User: What surface does this minibinder cover on its target, an orphan protein from Pseudoalteromonas tunicata?

Target sequence: MERDVKTRDKEEIYEKGLTLALSGYQLIEASLKLYLRNYFNIARYLISDQLYFGFDGKDYDNAPLGKLVSVFAKTCPDNNLVSELKAEISHRNHIAHQAALNLYRKEPLPKEQFSELSDEIENHSRNITSLLSRLNEINQQLKSRFE

Starting binder: KKDKKKNYKKLAKKAKKFGEILEDLAEILEDSDDDDDDDDDDDDRRRRRRFYSELIQRKNLLDNILAQMAEAEIDARRDR

In silico complex, binder last:
């Protein structure tokens, strides 16, 4: 099936949206690792005079995203952020599957389908960016409050 | 010290990958908005603009994450 220029443009826009969304999960991982390092360092400093504190944020440097979120949920009092983070991360495998389908597709999709797919991925990417902004703020607040 | 150096290298590698993604998406946005002004082109142009705006936000967030990790490495060396 032959593609015209406008169909190819829509396909490329969708492909870049998929890349933007998927790379955002990697940034969430980095932000969570930073948070856990700071959190456990502060906790150790605050209680080391009283109790041995053996937890170390470095233990999570190689943890998968799901584990990072699980530990974060026990350290962050913002239940809404935790819920939203879990909800968006649950879509990671779906988005990765869509990227694989897009990469290996042999027949082009109708233009209208690319528009619908791009709407979906844009929504996820925007949610991820919002989560990253909130994680960045929490990391800055954590440092400033206990420095 | 060796573990701290590995973490920085991993994050620097991610930053390089994100920079490549940003450059690829900028190329899409730099594609000439040729003189074809139908409704489909307006929707595509609006979506490209929204993605470009999000890319700028992602770059700023990445820069902030890197700065905070560099600060964390300095604080760990001082050891309070």
């Amino acid at each position: 099936m032959e593609r015209d220029v406008k169909t190819r443009d829509k396909e490329e826009i969708y492909e870049k949206g998929l890349t933007l969304a998927l790379s955002g999960y990697q940034l969430i991982e980095a932000s969570l690792k930073l948070y856990l390092r700071n959190y456990f360092n502060i906790a150790r400093y605050l209680i080391s005079d009283q109790l041995y504190f053996g937890f170390d944020g470095k233990d999570y440097d190689n943890a998968p995203l799901g584990k990072l979120v699980s530990v974060f949920a026990k350290t962050c009092p913002d239940n809404n952020l935790v819920s939203e983070l879990k909800a968006e991360i649950s879509h990671r495998n779906h988005i990765a599957h869509q990227a694989a389908l897009n990469l290996y597709r042999k027949e082009p999709l109708p233009k209208e389908q690319f528009s619908e797919l791009s709407d979906e991925i844009e929504n996820h990417s925007r949610n991820i960016t919002s989560l990253l902004s909130r994680l960045n703020e929490i990391n800055q607040q954590l440092k400033s409050r206990f420095e | 010290k060796k573990d701290k150096k590995k973490n920085y290298k991993k994050l620097a590698k991610k930053a390089k990958k994100f920079g490549e993604i940003l450059e690829d998406l900028a190329e899409i946005l730099e594609d000439s908005d040729d003189d074809d002004d139908d409704d489909d082109d307006d929707d595509d142009r609006r979506r490209r603009r929204r993605f470009y705006s999000e890319l700028i936000q992602r770059k700023n967030l990445l820069d902030n994450i890197l700065a905070q990790m560099a600060e964390a490495e300095i604080d760990a060396r001082r050891d309070r």

Advisor: It covers a long, mostly helical face. The target's Ile13, Leu20, Leu27, Leu34 and Leu132 form a nonpolar strip, bordered by charged residues such as Lys10, Asp119, Glu122 and Lys143. The binder lays two helices along it, the second making most of the contacts. All structures and outcomes here are computed predictions, with no binding measurements behind them. Each variant is compared with the baseline, the best design up to that point.

User: What does the substitution R47Q do in the binder's second helix?

Advisor: It is predicted to bind far worse. The binder's Arg47 lies against target Ile13 and Ser118 and forms salt bridges with Asp119 and Glu122. Glutamine is shorter and uncharged, and the variant has no reliable placement on the target, which suggests that those bridges help anchor it.

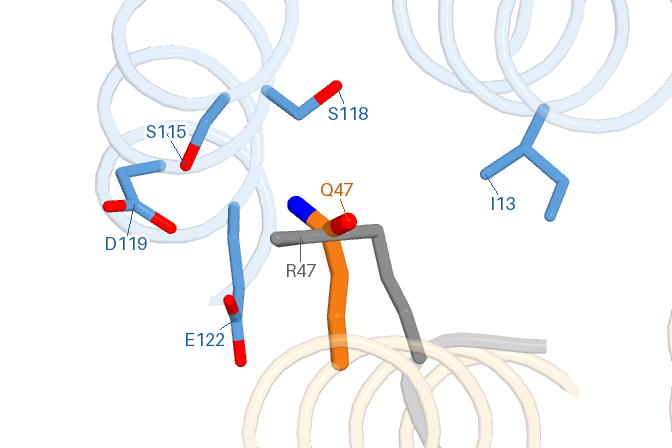
R47Q near target Ile13, Asp119 and Glu122, with the old side chain gray, the new one orange and target residues blue. In every panel, a dashed line is a polar contact in that particular model; the text follows the consensus of the predictions, so the two can differ.

User: And R47Q together with L25F, R58Q and L62V?

Advisor: This variant also underperforms badly in silico, with an uncertain pose. Besides Arg47, it replaces the binder's Leu25, which touches target Lys16, Leu62, which touches Leu27, and Arg58, which hydrogen-bonds to Ser125 and Thr129. Since R47Q alone causes a large drop, the other substitutions cannot be judged.

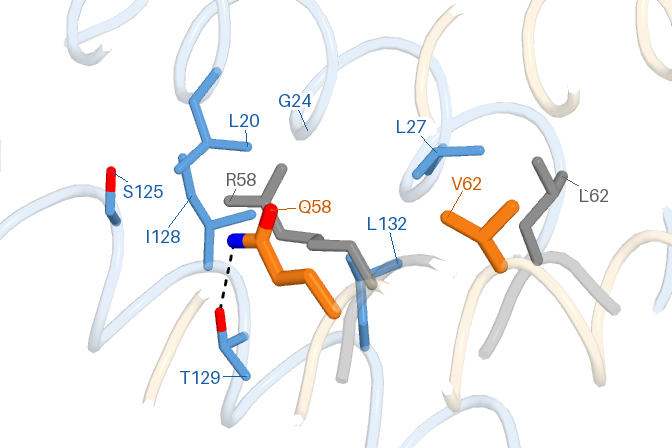
R58Q and L62V among target Leu20, Leu27, Ser125 and Thr129.

User: What about R47D?

Advisor: It is predicted to be very damaging, and no dependable complex emerges. Aspartate brings a negative charge toward target Asp119 and Glu122, so repulsion probably replaces the attraction that arginine supplies.

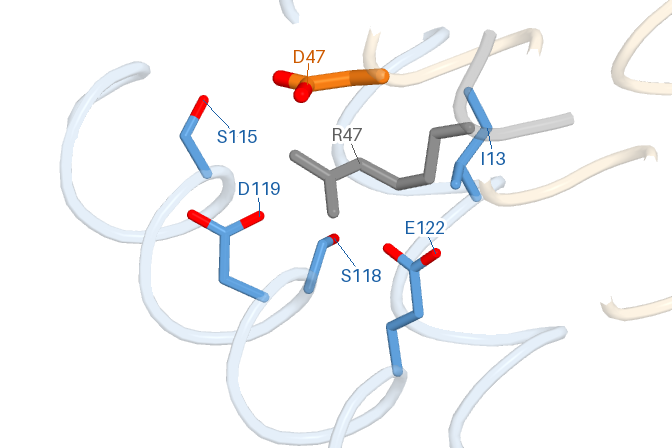
R47D beside target Ser118, Asp119 and Glu122.

User: How does L25M fare in the first helix?

Advisor: It is predicted to be tolerated, with no real gain, so the starting design stays the baseline. Flexible methionine keeps leucine's contact with target Lys16 and also reaches Thr19 and Leu20. The binder's Ile21 loses Thr19, however, so the packing may simply be redistributed.

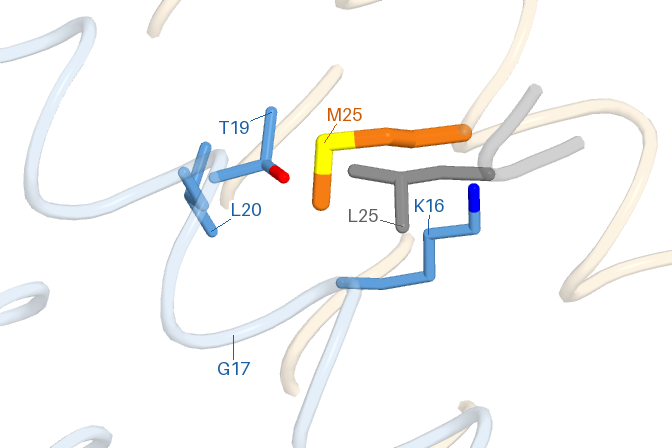
L25M next to target Lys16, Thr19 and Leu20.

User: And R47E?

Advisor: It is predicted to impair binding severely, again leaving the pose unresolved. Glutamate is longer than aspartate but just as negative. With the neutral and both acidic replacements faring so poorly, the target's Asp119 and Glu122 appear to need a positive partner.

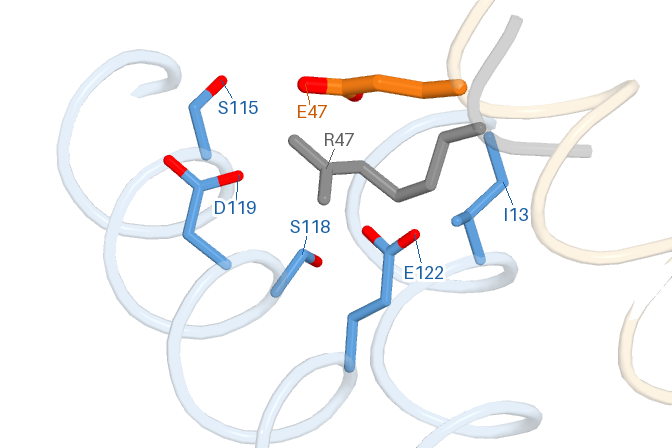
R47E laid onto the earlier design's pose, near target Asp119 and Glu122.

User: What happens with F18L, R58V, N64Q and M69I?

Advisor: The variant is predicted to bind much worse and has no trustworthy pose. In the baseline, binder Phe18 rests on target Ser23 and Leu27, Met69 rests on Leu34, and Asn64 only grazes Asn136. Valine can supply neither the reach of binder Arg58 toward target Leu20 and Leu27 nor its hydrogen bonds, though any of the substitutions could contribute.

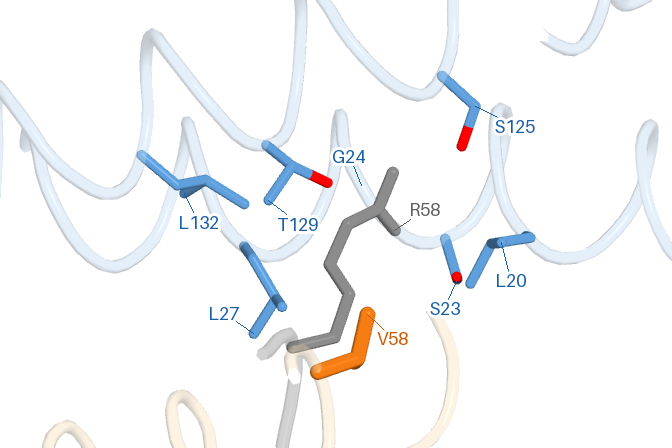
R58V laid onto the earlier design's pose, among target Leu20, Leu27 and Ser125.

User: What about R50T, E54L, R58F and L61S, all in the second helix?

Advisor: This variant outperforms the start in silico and becomes the baseline. Binder Phe58 gives up arginine's hydrogen bonds and settles among target Leu20, Gly24, Leu27, Ser125, Ile128, Thr129 and Leu132, a largely nonpolar pocket suited to an aromatic ring. Binder Leu54 likewise trades hydrogen bonds for packing, against target Ser125 and Arg126.

Binder Thr50 still touches target Glu122, losing a salt bridge but also a positive charge near Arg126, while Ser61 keeps only the contact with Leu132. Elsewhere, binder Tyr8 now meets target Arg37. Better nonpolar burial is a plausible explanation, but the credit belongs to the whole set.

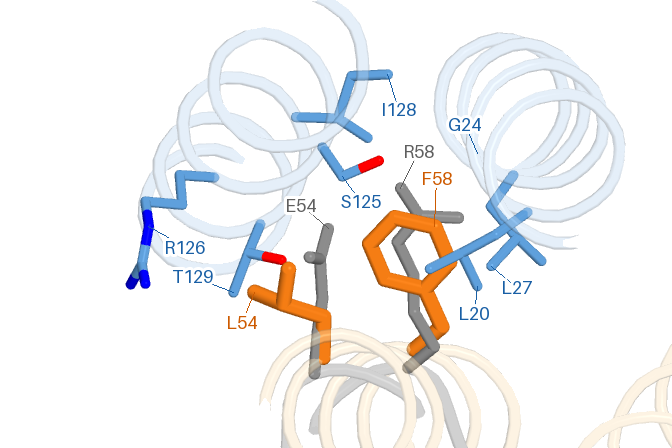
R58F and E54L with target Leu20, Leu27, Ser125, Arg126 and Ile128.

User: What does F51L do to this new baseline?

Advisor: It is predicted to bind worse. The ring of binder Phe51 spans target Ile13, Gly17, Leu20, Ile121 and Glu122, whereas leucine touches only Gly17. Glycine leaves a hollow in a helix surface, and leucine seems too small to fill this one.

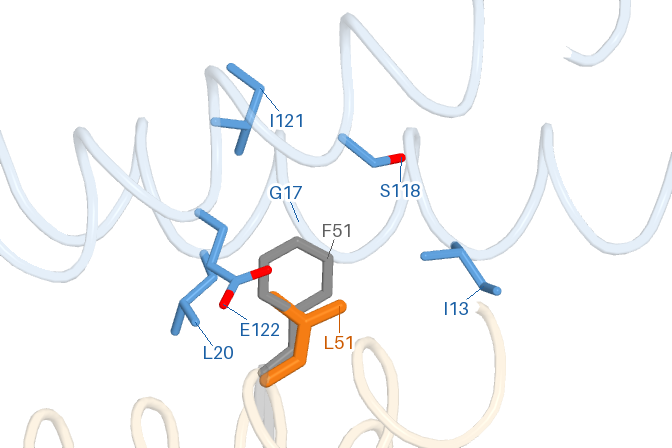
F51L among target Ile13, Gly17, Leu20 and Ile121.

User: And F18L, L25Y, R48H and L54D?

Advisor: Together they are predicted to be highly damaging, with no settled pose. Aspartate puts a charge where binder Leu54 meets target Ser125 and Arg126, and tyrosine adds bulk near Lys16 and Thr19. The residues touching target Gln26 and Ile13, binder Phe18 and Arg48, change too, so the cause is unclear.

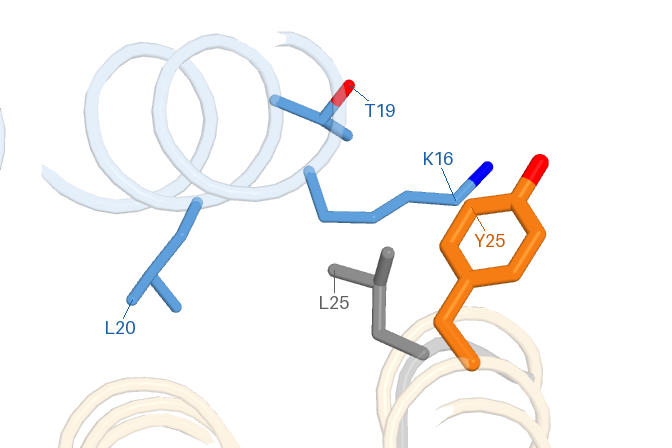
L25Y laid onto the earlier design's pose, beside target Lys16, Thr19 and Leu20.

User: How about F18W, D37E, R47A and F51L?

Advisor: This variant falls far below the baseline in silico, and its placement is unreliable. Alanine cannot form the salt bridges to target Asp119 and Glu122, and F51L is already unfavorable alone. That may be enough to explain it, leaving little to learn about tryptophan near target Gln26 or about binder Asp37, a loop residue with no lasting contact.

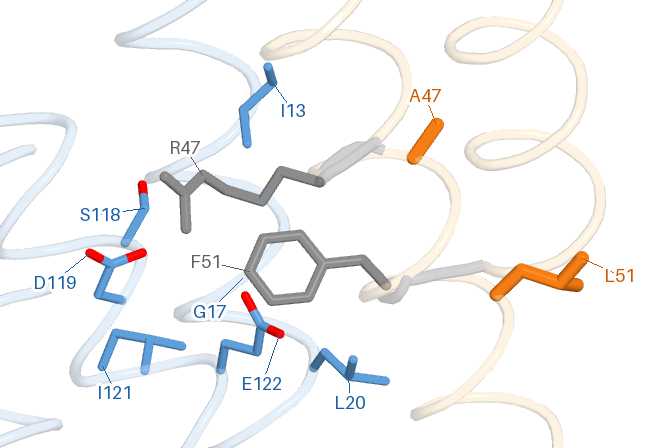
F51L and R47A laid onto the earlier design's pose, near target Ile13, Gly17, Asp119 and Glu122.

User: What does Y8S do near the start of the first helix?

Advisor: It is predicted to impair binding sharply, leaving no credible pose. Binder Tyr8 lies against target Arg37, and an aromatic ring offers arginine a broad surface that serine lacks. The drop is large for such a modest contact, so the ring may also help position this end of the binder.

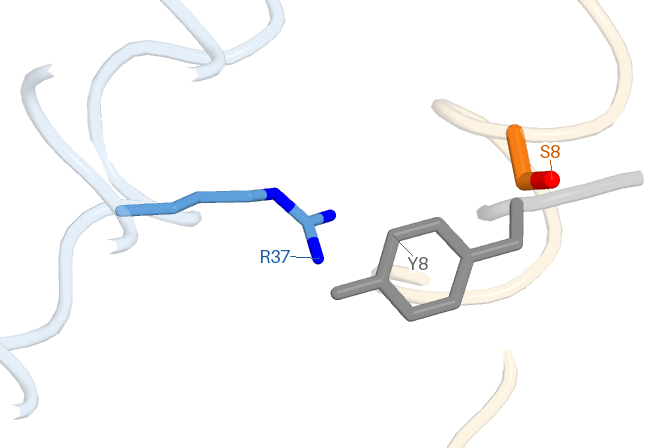
Y8S laid onto the earlier design's pose, beside target Arg37.

User: And F18I?

Advisor: It is predicted to improve binding greatly, and it joins the baseline. Binder Phe18 touches only target Gln26 at this stage, while isoleucine reaches Leu27 as well. Further along, binder Asn7 gains a backbone hydrogen bond with target Arg37, Leu11 packs against the same arginine, and Lys14 hydrogen-bonds to target Asn62. The compact, branched side chain may let the whole first helix seat better.

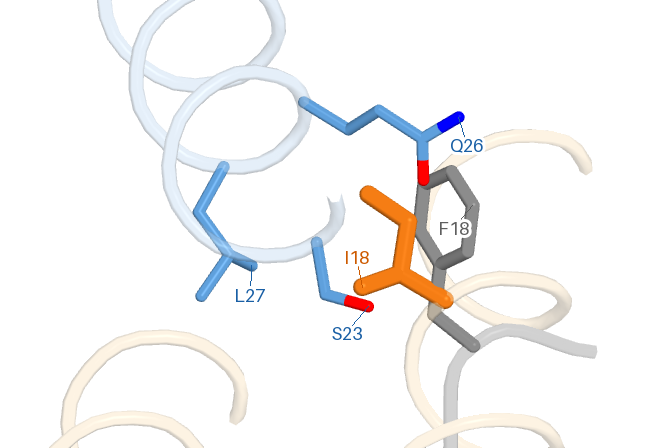
F18I next to target Ser23, Gln26 and Leu27.

User: What comes of N7A, K14E, T50V and F58H?

Advisor: The variant is predicted to bind about as well, so the baseline stands. Binder His58 keeps target Leu20, Gly24 and Leu27 but loses the Ile128 and Leu132 side of the pocket. Binder Ala7 still touches target Arg37, and Val50 still touches Glu122. K14E gives up the hydrogen bond to target Asn62 but removes a positive charge near Lys33. Gains and losses may cancel, or a smaller ring may suffice at binder position 58.

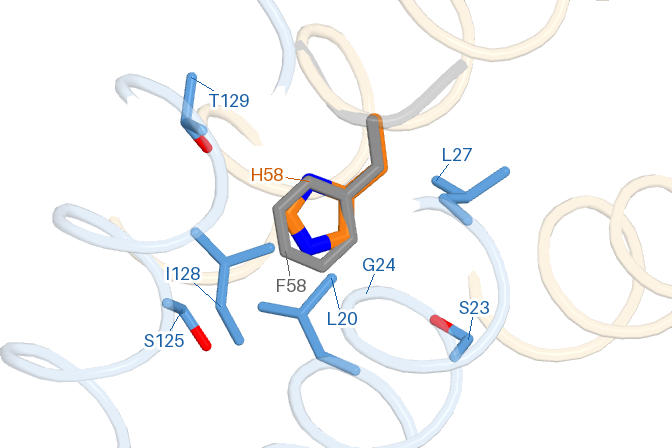
F58H among target Leu20, Gly24, Leu27 and Ile128.

User: And L11D, L25M, D44T and Q68R?

Advisor: This set is predicted to bind far worse. Binder Asp11 loses leucine's packing on target Lys33 and Arg37, and Thr44 loses the salt bridge to Lys10. Binder Arg68 drops glutamine's hydrogen bond to target Asn136 and only brushes Leu34, Gln140 and Lys143. L25M is neutral in the starting design, so the other substitutions are likelier causes.

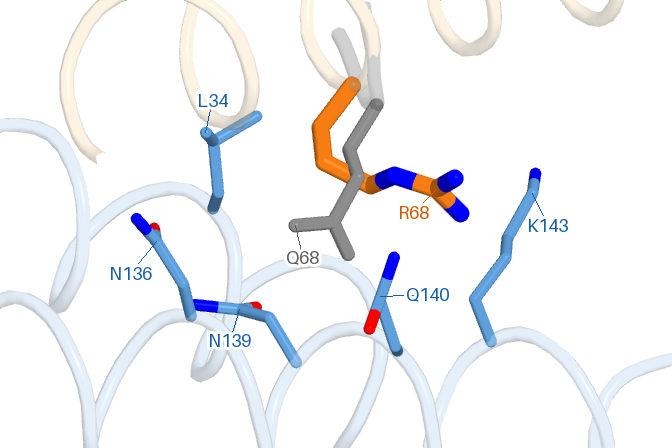
Q68R near target Leu34, Asn136, Gln140 and Lys143.

User: What about L11F, F51M, L55E and A72G?

Advisor: The combination underperforms the baseline in silico. Binder Met51 keeps target Ile13 and Gly17 and adds Lys16, but loses Leu20, Ile121 and Glu122. Binder Glu55 also largely lets go of target Leu20, so thinner cover over the nonpolar strip may be responsible. Binder Phe11 preserves leucine's contacts, and Gly72 adds a backbone hydrogen bond with target Lys143.

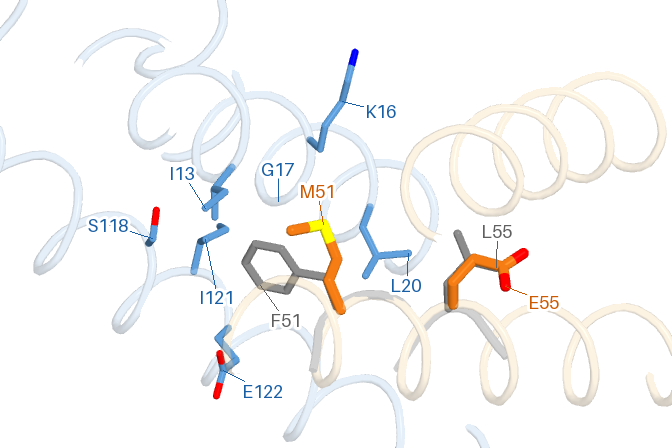
F51M and L55E around target Ile13, Gly17, Leu20 and Ile121.

User: How do L25D, D44W, L54E and M69T fare?

Advisor: They are predicted to be severely damaging, and the complex is left undefined. Acidic side chains replace binder Leu25, which lies on target Lys16, Thr19 and Leu20, and Leu54, which lies on Ser125 and Arg126. Tryptophan cannot form a salt bridge with target Lys10, and threonine offers Leu34 less surface than methionine. These effects cannot be separated.

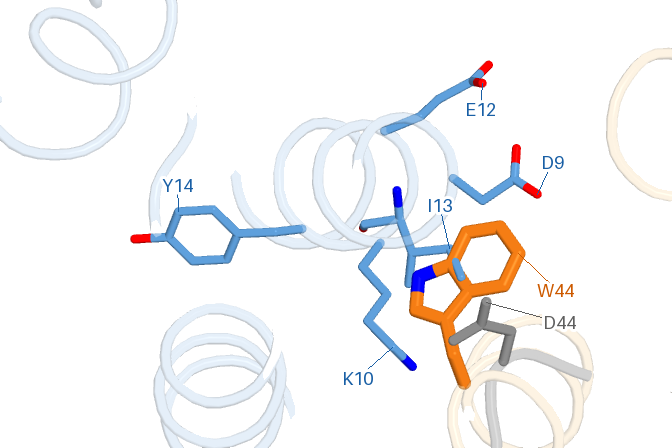
D44W laid onto the earlier design's pose, near target Asp9, Lys10 and Ile13.

User: And D44E, F51M, L54I and E71I?

Advisor: Although most of these are chemically mild, the variant is predicted to bind much worse. Binder Met51 makes no lasting contact, Glu44 touches target Lys10 without the salt bridge, and Ile71 loses the salt bridge to Lys143. Binder Ile54 keeps leucine's partners, so the vacated hollow and lost charge pairs look like the better explanation.

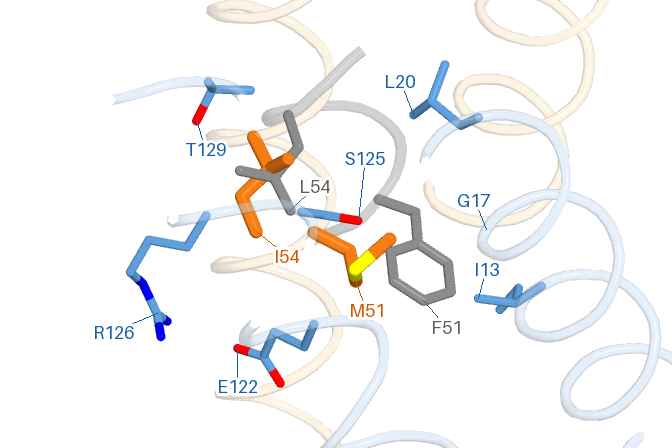
L54I and F51M near target Gly17, Leu20, Ser125 and Arg126.

User: What about N7W, L55A, N64Q and Q68L?

Advisor: They are predicted to be tolerated, with no clear change, and are not carried forward. Binder Trp7 loses the backbone hydrogen bond with target Arg37 but packs on Lys33, Arg37 and Asp61, and hydrogen-bonds to Asp61. Binder Leu68 keeps target Leu34 and Gln140 without the hydrogen bond to Asn136, while Ala55 and Gln64 pull back from Leu20 and Asn136, respectively. These positions seem adaptable, at least in combination.

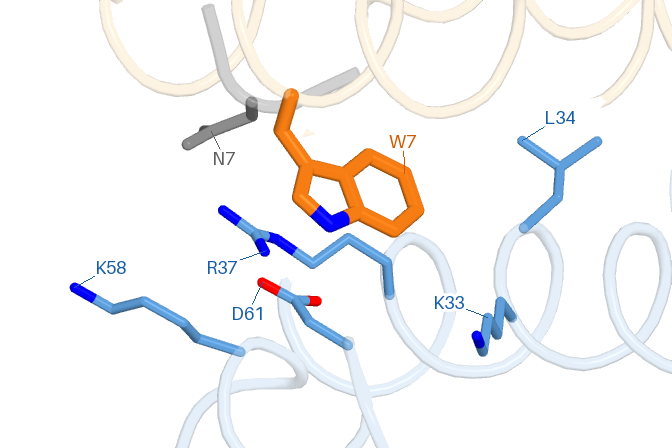
N7W beside target Lys33, Arg37, Lys58 and Asp61.

User: Which design comes out best overall?

Advisor: The one carrying F18I, R50T, E54L, R58F and L61S. It far outperforms the start in silico, and its interface is predicted with confidence.

Its sequence is: KKDKKKNYKKLAKKAKKIGEILEDLAEILEDSDDDDDDDDDDDDRRRRRTFYSLLIQFKNSLDNILAQMAEAEIDARRDR

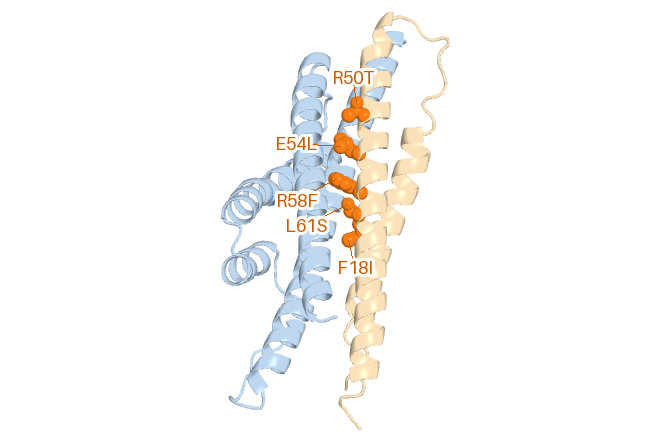
The final complex, with the target pale blue, the binder pale orange and the side chains that differ from the start as orange spheres.

User: So what does this target want from a binder?

Advisor: The predictions favor nonpolar packing along the strip, with matched charges at its borders. Single substitutions give the firmest evidence. Binder position 47 needs arginine facing target Asp119 and Glu122, and position 51 needs a large ring over Gly17, Ile13 and Leu20. On the binder's first helix, tyrosine is favored at position 8 against target Arg37, and isoleucine over phenylalanine at 18 against Gln26 and Leu27.

Grouped substitutions more tentatively favor a ring at binder position 58, between target Leu20 and Leu27, and nonpolar side chains at 11, 25 and 54. They also support keeping the salt bridges from binder Asp44 and Glu71 to target Lys10 and Lys143.

The predictions argue against neutral or acidic residues at binder position 47, smaller side chains at 8 and 51, and, less certainly, acids in place of the leucines that pack against the target.